# Antibody Fv replacements against a Chlamydiota acylphosphatase

Target, acylphosphatase from a Chlamydiota bacterium: MGGRLYLNKFSEEIQGSLILIGSSMLELHATVHGRVHAIGFRATTCSFAQQMSLKGLVRNKMDGSVEIIAQGKKELLEKLIDKLKSAFDQIEDIEIKYAEPKTSYEGFSISL

Starting Fv (heavy chain H: and light chain L:, each numbered sequentially): VH: EVQLVESGGGLVQPGGSLRLSCAASGFTFSFYDIHWVRQAPGKGLEWVGWIETDNGKTDYADSVKGRFTISADTSKNTAYLQMNSLRAEDTAVYYCARKSILDFYWGQGTLVTVSS VL: DIQMTQSPSSLSASVGDRVTITCRASQDVRSFLAWYQQKPGKAPKLLIYSASKLESGVPSRFSGSGSGTDFTLTISSLQPEDFATYYCQQNYKKPYTFGQGTKVEIK

Predicted structure:
Amino acid sequence: MGGRLYLNKFSEEIQGSLILIGSSMLELHATVHGRVHAIGFRATTCSFAQQMSLKGLVRNKMDGSVEIIAQGKKELLEKLIDKLKSAFDQIEDIEIKYAEPKTSYEGFSISL
Amino acid sequence: EVQLVESGGGLVQPGGSLRLSCAASGFTFSFYDIHWVRQAPGKGLEWVGWIETDNGKTDYADSVKGRFTISADTSKNTAYLQMNSLRAEDTAVYYCARKSILDFYWGQGTLVTVSS
Amino acid sequence: DIQMTQSPSSLSASVGDRVTITCRASQDVRSFLAWYQQKPGKAPKLLIYSASKLESGVPSRFSGSGSGTDFTLTISSLQPEDFATYYCQQNYKKPYTFGQGTKVEIK
Repeated sequence: MGGRLYLNKFSEEIQGSLILIGSSMLELHATVHGRVHAIGFRATTCSFAQQMSLKGLVRNKMDGSVEIIAQGKKELLEKLIDKLKSAFDQIEDIEIKYAEPKTSYEGFSISL
Repeated sequence: EVQLVESGGGLVQPGGSLRLSCAASGFTFSFYDIHWVRQAPGKGLEWVGWIETDNGKTDYADSVKGRFTISADTSKNTAYLQMNSLRAEDTAVYYCARKSILDFYWGQGTLVTVSS
Repeated sequence: DIQMTQSPSSLSASVGDRVTITCRASQDVRSFLAWYQQKPGKAPKLLIYSASKLESGVPSRFSGSGSGTDFTLTISSLQPEDFATYYCQQNYKKPYTFGQGTKVEIK
């Protein structure tokens, strides 16, 4: 009853919970500028995101930036970016956009 | 709606103690650092200290180190500033602020007056 | 700690004037610089983040520029509601320090 009580249903599953609270679940698109290739940035992003049970990917771009796509609660996505900003002095700027999730990811990985 | 409400300010004598509260609502408290910033009458903004609410790590400005203690109770979504050995120069409006990625989200402040 | 120095400490201006306030950091803070407006008895209000990006709902007469150590806030045509004190803040490294403020007063 309350059958869409909290979006669709209560769930303790990370992927299911994120999908079911989808009105509060967002997809982060971040572009990180600076000297961020070949410094362990992608590996660290992947590690933090996995520890936070976020889904998505991180990849290098041809222009020297790094793209992050991550799905989860906005507050947790903000925490991911803040942790990266604190960990890497080489970041010059971060562009952040939010969208509704469109793609299902099995986990968080480094993409080519 | 994000809200931060400071309370506990008032008049206190030099050498006294006072505890400020920062009650948070509208966001997941354990996901954000909480900062304390003060502003003496007619003066600028001075950082006091912060707490990482997820692990309890704290740090303080040299001017208050050893006298002030920041803590948090995640079950009450509240951060605290315990102020001991107060001095006249501690007179200020005390703000708590939530650290966002690129800025602070501020409470409205509470006045502490240290005077004989 | 990264020290932030604003200039000038105060200025007098008339409605319609162009106002420029500068902020200098003691170390490179990249683009991680915010500008706040504060009116008496109120909490600071965000105007500019990431040195040059306008916060939602802030009038376009406000603009920010700079990177590294030298930053500028510009008000292109001062309005009556803009008489306030302005602060820069770096949010590159803890502690996230503030400039000493610039008071903009009616001439």

All structures and changes in binding described here are computed predictions, not measurements.

Mutant 1. If the binder undergoes H:p.Leu102Arg and L:p.Ser50Arg, its complex is predicted to form far less readily than the starting design's. H:Leu102 in CDR-H3 has no stable target contact, and L:Ser50 in CDR-L2 only grazes target Asp93. The mutant cannot be placed reliably on the target. Two long, charged side chains may be hard to accommodate, but neither replacement can be blamed alone.

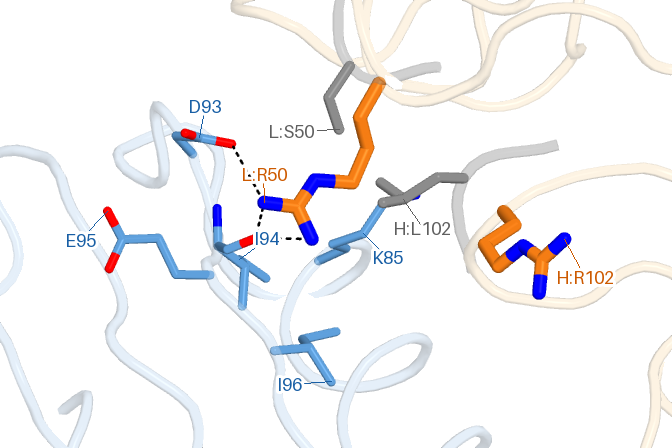
L:p.Ser50Arg and H:p.Leu102Arg, with old side chains gray, new ones orange, and target residues, including Lys85, Asp93 and Ile96, blue. Each close-up shows one of several predicted models, with close polar atoms joined by dashes; the text follows the consensus of the predictions, so the two can differ.

Mutant 2. Computed against the starting design, H:p.Phe31Asp with H:p.Ile101Ala is strongly negative for binding. H:Phe31 in CDR-H1 rests against Glu75 and Leu76 of a target helix, and H:Ile101 in CDR-H3 against Glu78 and Ile81 further along it. No dependable binding mode emerges for the mutant. Both replacements remove nonpolar bulk that probably holds the heavy chain on this helix.

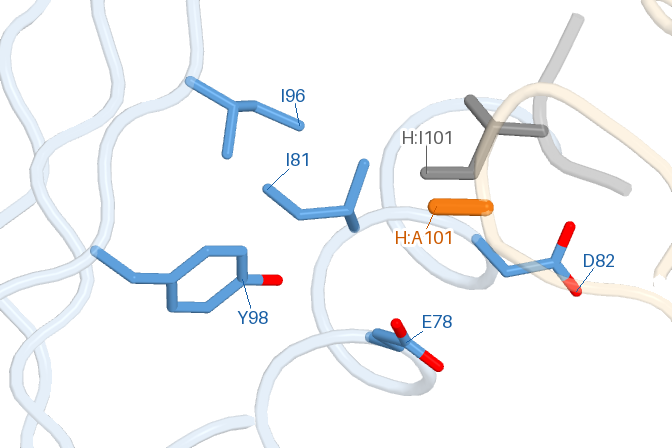
H:p.Ile101Ala beside target Glu78, Ile81, Asp82, Ile96 and Tyr98.

Mutant 3. The L:p.Arg30Leu mutant is predicted to show much weaker binding than the starting design. L:Arg30 in CDR-L1 hydrogen-bonds to the backbone of target Asp89 and lies against target Glu92. With leucine, the binder's position is uncertain. A short, nonpolar side chain cannot donate that bond and likely suits this acidic patch poorly.

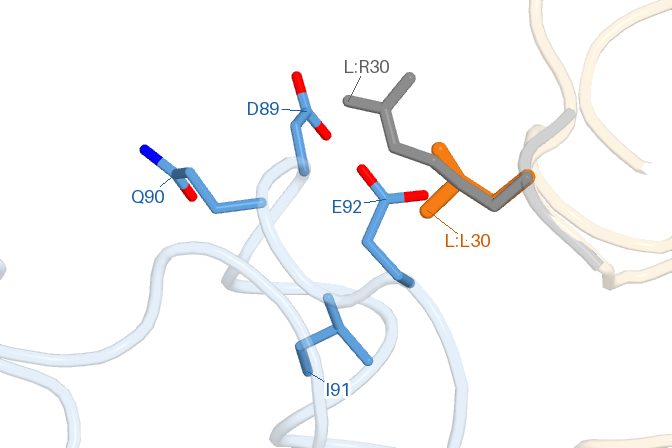
L:p.Arg30Leu overlaid on the earlier design's pose, with target Asp89, Gln90, Ile91 and Glu92.

Mutant 4. Swap in H:p.Ile101Gln and the Fv ends up a weaker binder in the prediction. Isoleucine's contacts with target Glu78 and Ile81 give way to a poorly defined complex. A polar amide is probably a poor partner for target Ile81, since burying it costs hydrogen bonds to water.

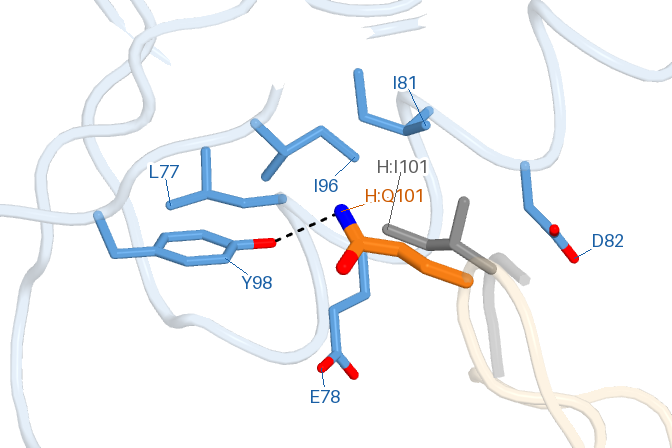
H:p.Ile101Gln among target residues including Glu78, Ile81 and Ile96.

Mutant 5. With H:p.Phe31Gln, the complex is expected to form far less readily. The ring that covers target Glu75 and Leu76 is gone, and the mutant has no clear docking position. This single replacement shows that H:Phe31 matters in itself, probably because it offers the helix a broad nonpolar face.

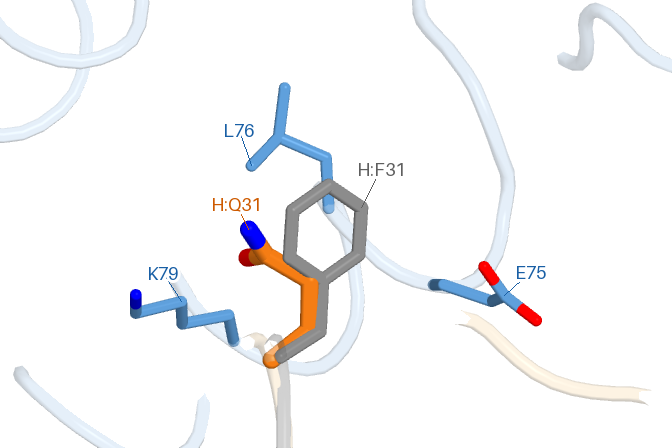
H:p.Phe31Gln overlaid on the earlier design's pose, with target Glu75, Leu76 and Lys79.

Mutant 6. For L:p.Ser31Gln versus the starting design, the computed outcome is negative for binding. L:Ser31 in CDR-L1 hydrogen-bonds to Asp93 and to the backbone of Glu92 on a target strand. Glutamine leans on both residues and has a backbone-to-backbone bond with target Glu92, but loses the bond to Asp93. Serine's short reach seems to place a polar group where the strand can use it.

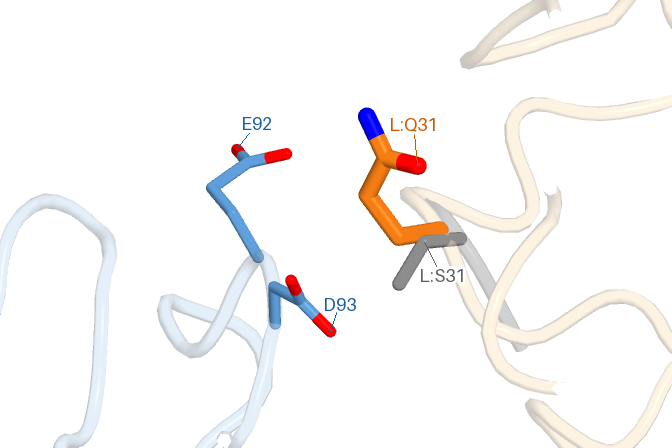
L:p.Ser31Gln next to target Glu92 and Asp93.

Mutant 7. The H:p.Ile101Phe mutant is predicted to show stronger binding than the starting design. Where isoleucine meets target Glu78 and Ile81, phenylalanine reaches Ile81, Asp82 and Lys85 on the target helix, and Ile94 and Ile96 on the neighboring strand. The larger ring appears to fill a hydrophobic groove between the two. This mutant becomes the best design so far.

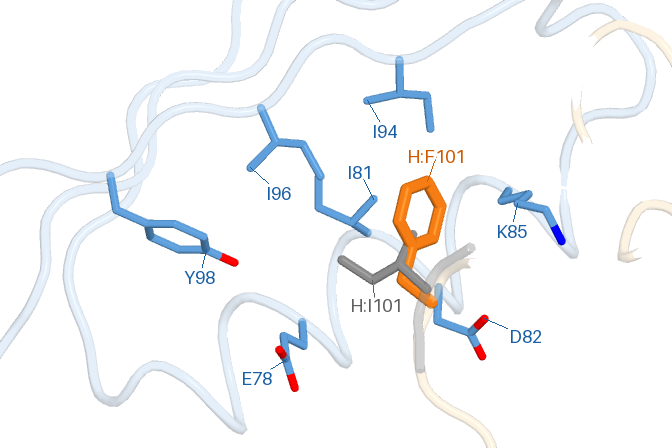
H:p.Ile101Phe among target residues including Ile81, Asp82, Lys85, Ile94 and Ile96.

Mutant 8. Swap in H:p.Lys99Arg and H:p.Phe101His, and modelled binding ends up weaker than in the best design so far. H:Lys99 forms a salt bridge with target Asp82; arginine loses it while staying near the like charge of target Lys85. H:His101 touches target Glu78, Ile81 and Ile96, but lacks phenylalanine's contacts with Asp82, Lys85 and Ile94. The lost bridge, the smaller and more polar ring, or both could be responsible.

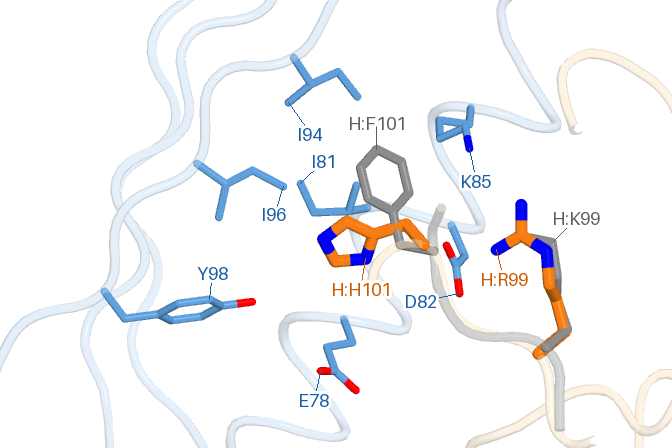
H:p.Lys99Arg and H:p.Phe101His with target residues including Glu78, Ile81, Asp82 and Lys85.

Mutant 9. If the binder undergoes H:p.Phe31Glu, its complex is predicted to form much less readily. The ring on target Glu75 and Leu76 is again removed, and no trustworthy arrangement results. Repulsion from target Glu75 may contribute, but neutral glutamine also fares badly, so loss of the ring is the simpler explanation.

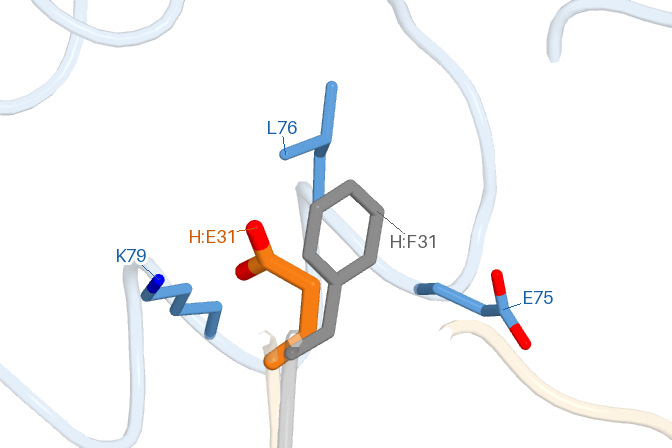
H:p.Phe31Glu overlaid on the earlier design's pose, with target Glu75, Leu76 and Lys79.

Mutant 10. Computed against the best design so far, H:p.Phe31Asp with H:p.Asp54Ser is strongly negative for binding. The pair removes both the ring on target Glu75 and Leu76 and the CDR-H2 carboxylate that pairs with target Lys79, leaving the binding mode unresolved. Judging from mutants 5 and 9, losing H:Phe31 could suffice; the share of H:p.Asp54Ser is unknown.

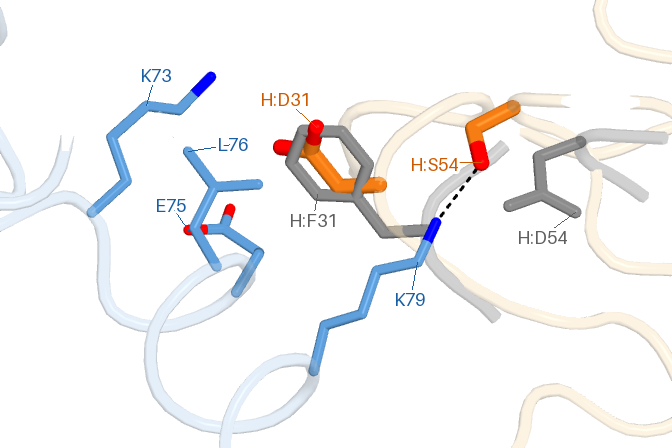
H:p.Phe31Asp and H:p.Asp54Ser with target Lys73, Glu75, Leu76 and Lys79.

Mutant 11. The H:p.Tyr32Phe mutant is predicted to bind more strongly than the best design so far. H:Tyr32 in CDR-H1 sits against target Glu75 and hydrogen-bonds to target Glu78, whereas phenylalanine packs against both. H:Arg98 gains a salt bridge to target Glu78, H:Phe101 a backbone hydrogen bond to target Asp82, and L:Ser31 packing against target Asp93. The like-charge approaches of H:Asp33 to target Asp82 and of H:Lys99 to target Lys85 disappear. Removing the hydroxyl may free Glu78 for the arginine and let the interface settle. The replacement is carried forward.

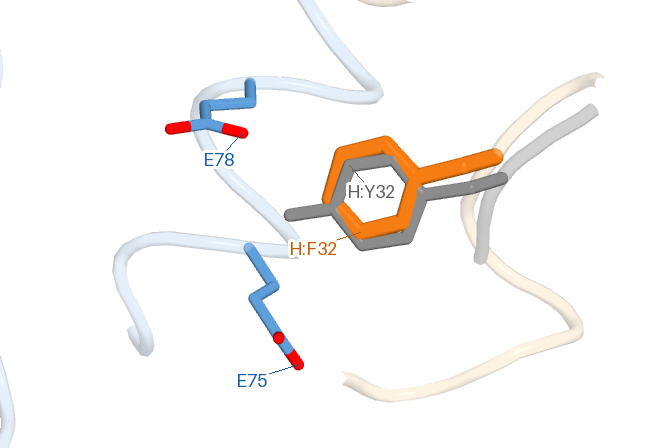
H:p.Tyr32Phe beside target Glu75 and Glu78.

Mutant 12. Swap in H:p.Phe32Tyr and L:p.Arg30Leu, and the Fv is expected to end up a weaker binder. The restored tyrosine touches target Glu75 but not Glu78. L:Leu30 lies against target Glu92 and Asp93, without arginine's bond to the target Asp89 backbone. The binder also docks differently, so these local losses may be only part of the cause.

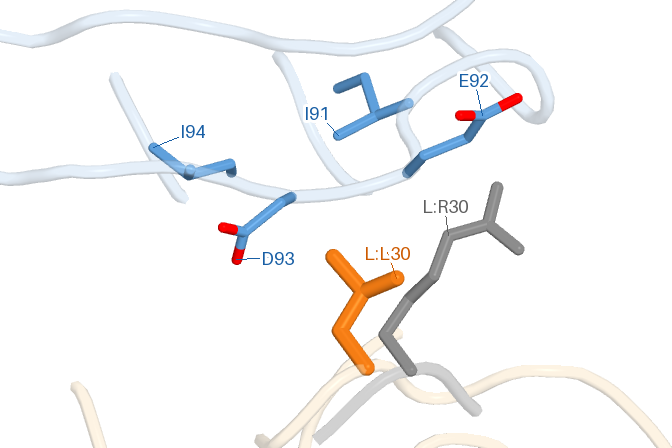
L:p.Arg30Leu, with the old binder overlaid on the new pose, near target Ile91, Glu92, Asp93 and Ile94.

Mutant 13. With H:p.Asn55Ser and H:p.Phe104Ile, the complex is predicted to form more readily. Neither position, in CDR-H2 and CDR-H3 respectively, holds a lasting target contact before or after, so direct contacts do not explain the gain. H:Asp103 does lose its like-charge approach to target Glu78, which may reflect a shift in CDR-H3. Both replacements are kept, and their separate effects are unknown.

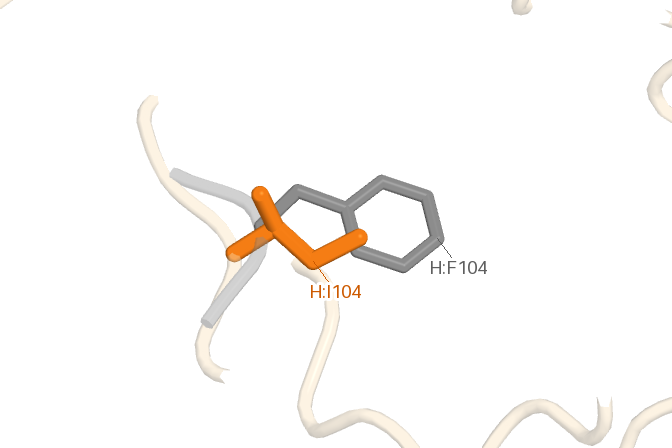
H:p.Phe104Ile, with no target residue near enough to be drawn.

Mutant 14. For L:p.Arg30Lys with L:p.Glu55Gln versus the best design so far, the computed outcome is positive for binding. Lysine keeps the positive charge and the contact with target Glu92, though not the bond to the target Asp89 backbone. Neither L:Glu55 nor L:Gln55, in CDR-L2, engages the target consistently. Elsewhere, H:Glu52 gains a salt bridge with target Lys83, while H:Asp103 again nears target Glu78. The new bridge, or one less negative charge against an acidic surface, may help. The replacements are carried forward together, with neither credited alone.

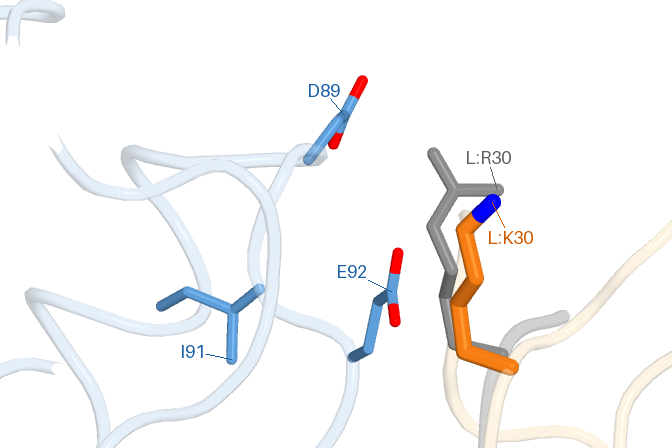
L:p.Arg30Lys beside target Asp89, Ile91 and Glu92.

Mutant 15. The mutant carrying H:p.Phe32Tyr and H:p.Asp54Ser is expected to show binding about on par with the best design so far. Tyrosine keeps the packing against target Glu75 and Glu78 and hydrogen-bonds to the latter, while H:Arg98 loses its bridge to that glutamate. H:Ser54 only brushes target Lys79, aspartate's salt-bridge partner, and H:Phe31 also loses contact with that lysine. The contacts do not explain why these losses cost so little. Neither replacement is kept.

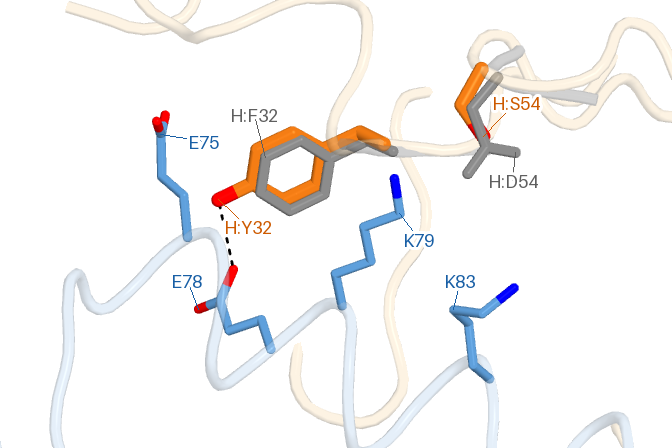
H:p.Phe32Tyr and H:p.Asp54Ser with target Glu75, Glu78, Lys79 and Lys83.

The best design overall is mutant 14, whose predicted binding is far better than the starting design's. It carries H:p.Tyr32Phe, H:p.Asn55Ser, H:p.Ile101Phe, H:p.Phe104Ile, L:p.Arg30Lys and L:p.Glu55Gln.

Final sequence: VH: EVQLVESGGGLVQPGGSLRLSCAASGFTFSFFDIHWVRQAPGKGLEWVGWIETDSGKTDYADSVKGRFTISADTSKNTAYLQMNSLRAEDTAVYYCARKSFLDIYWGQGTLVTVSS VL: DIQMTQSPSSLSASVGDRVTITCRASQDVKSFLAWYQQKPGKAPKLLIYSASKLQSGVPSRFSGSGSGTDFTLTISSLQPEDFATYYCQQNYKKPYTFGQGTKVEIK

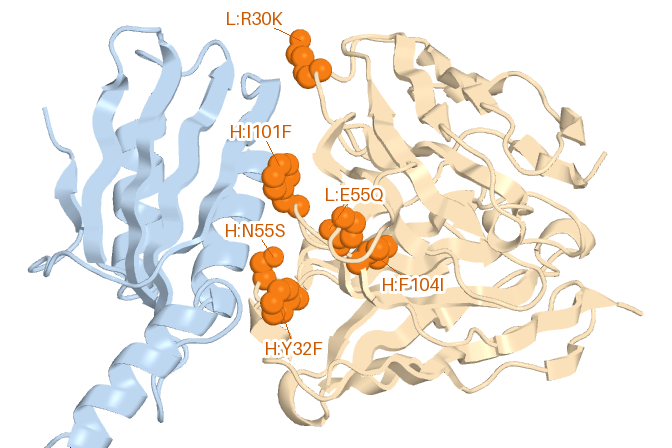
The whole final complex, with the target pale blue, the binder pale orange, and side chains that differ from the start as orange spheres.

Against this target, the predictions favor nonpolar aromatic rings along the helix: H:Phe31 on target Glu75, Leu76 and Lys79, and H:Phe101 between target Ile81 and Lys85 on one side and Ile94 and Ile96 on the other. Alongside, H:Leu102 covers target Ile96 and Tyr98 in the final model. H:Phe32 is preferred, apparently leaving target Glu78 to H:Arg98, although tyrosine is tolerated together with H:Ser54.

At the target's acidic loop and strand, the predictions favor a long, positive side chain such as L:Lys30 by Glu92, and the small hydroxyl of L:Ser31 by Asp93. Modelled salt bridges from H:Glu52, H:Asp54, L:Lys53 and L:Lys93 reach target Lys83, Lys79, Asp93 and Asp89 respectively, though none is tested alone. The predictions disfavor polar or acidic replacements of H:Phe31, smaller or more polar residues in place of H:Phe101, leucine in place of the original L:Arg30, glutamine in place of L:Ser31, and arginines introduced together at H:Leu102 and L:Ser50.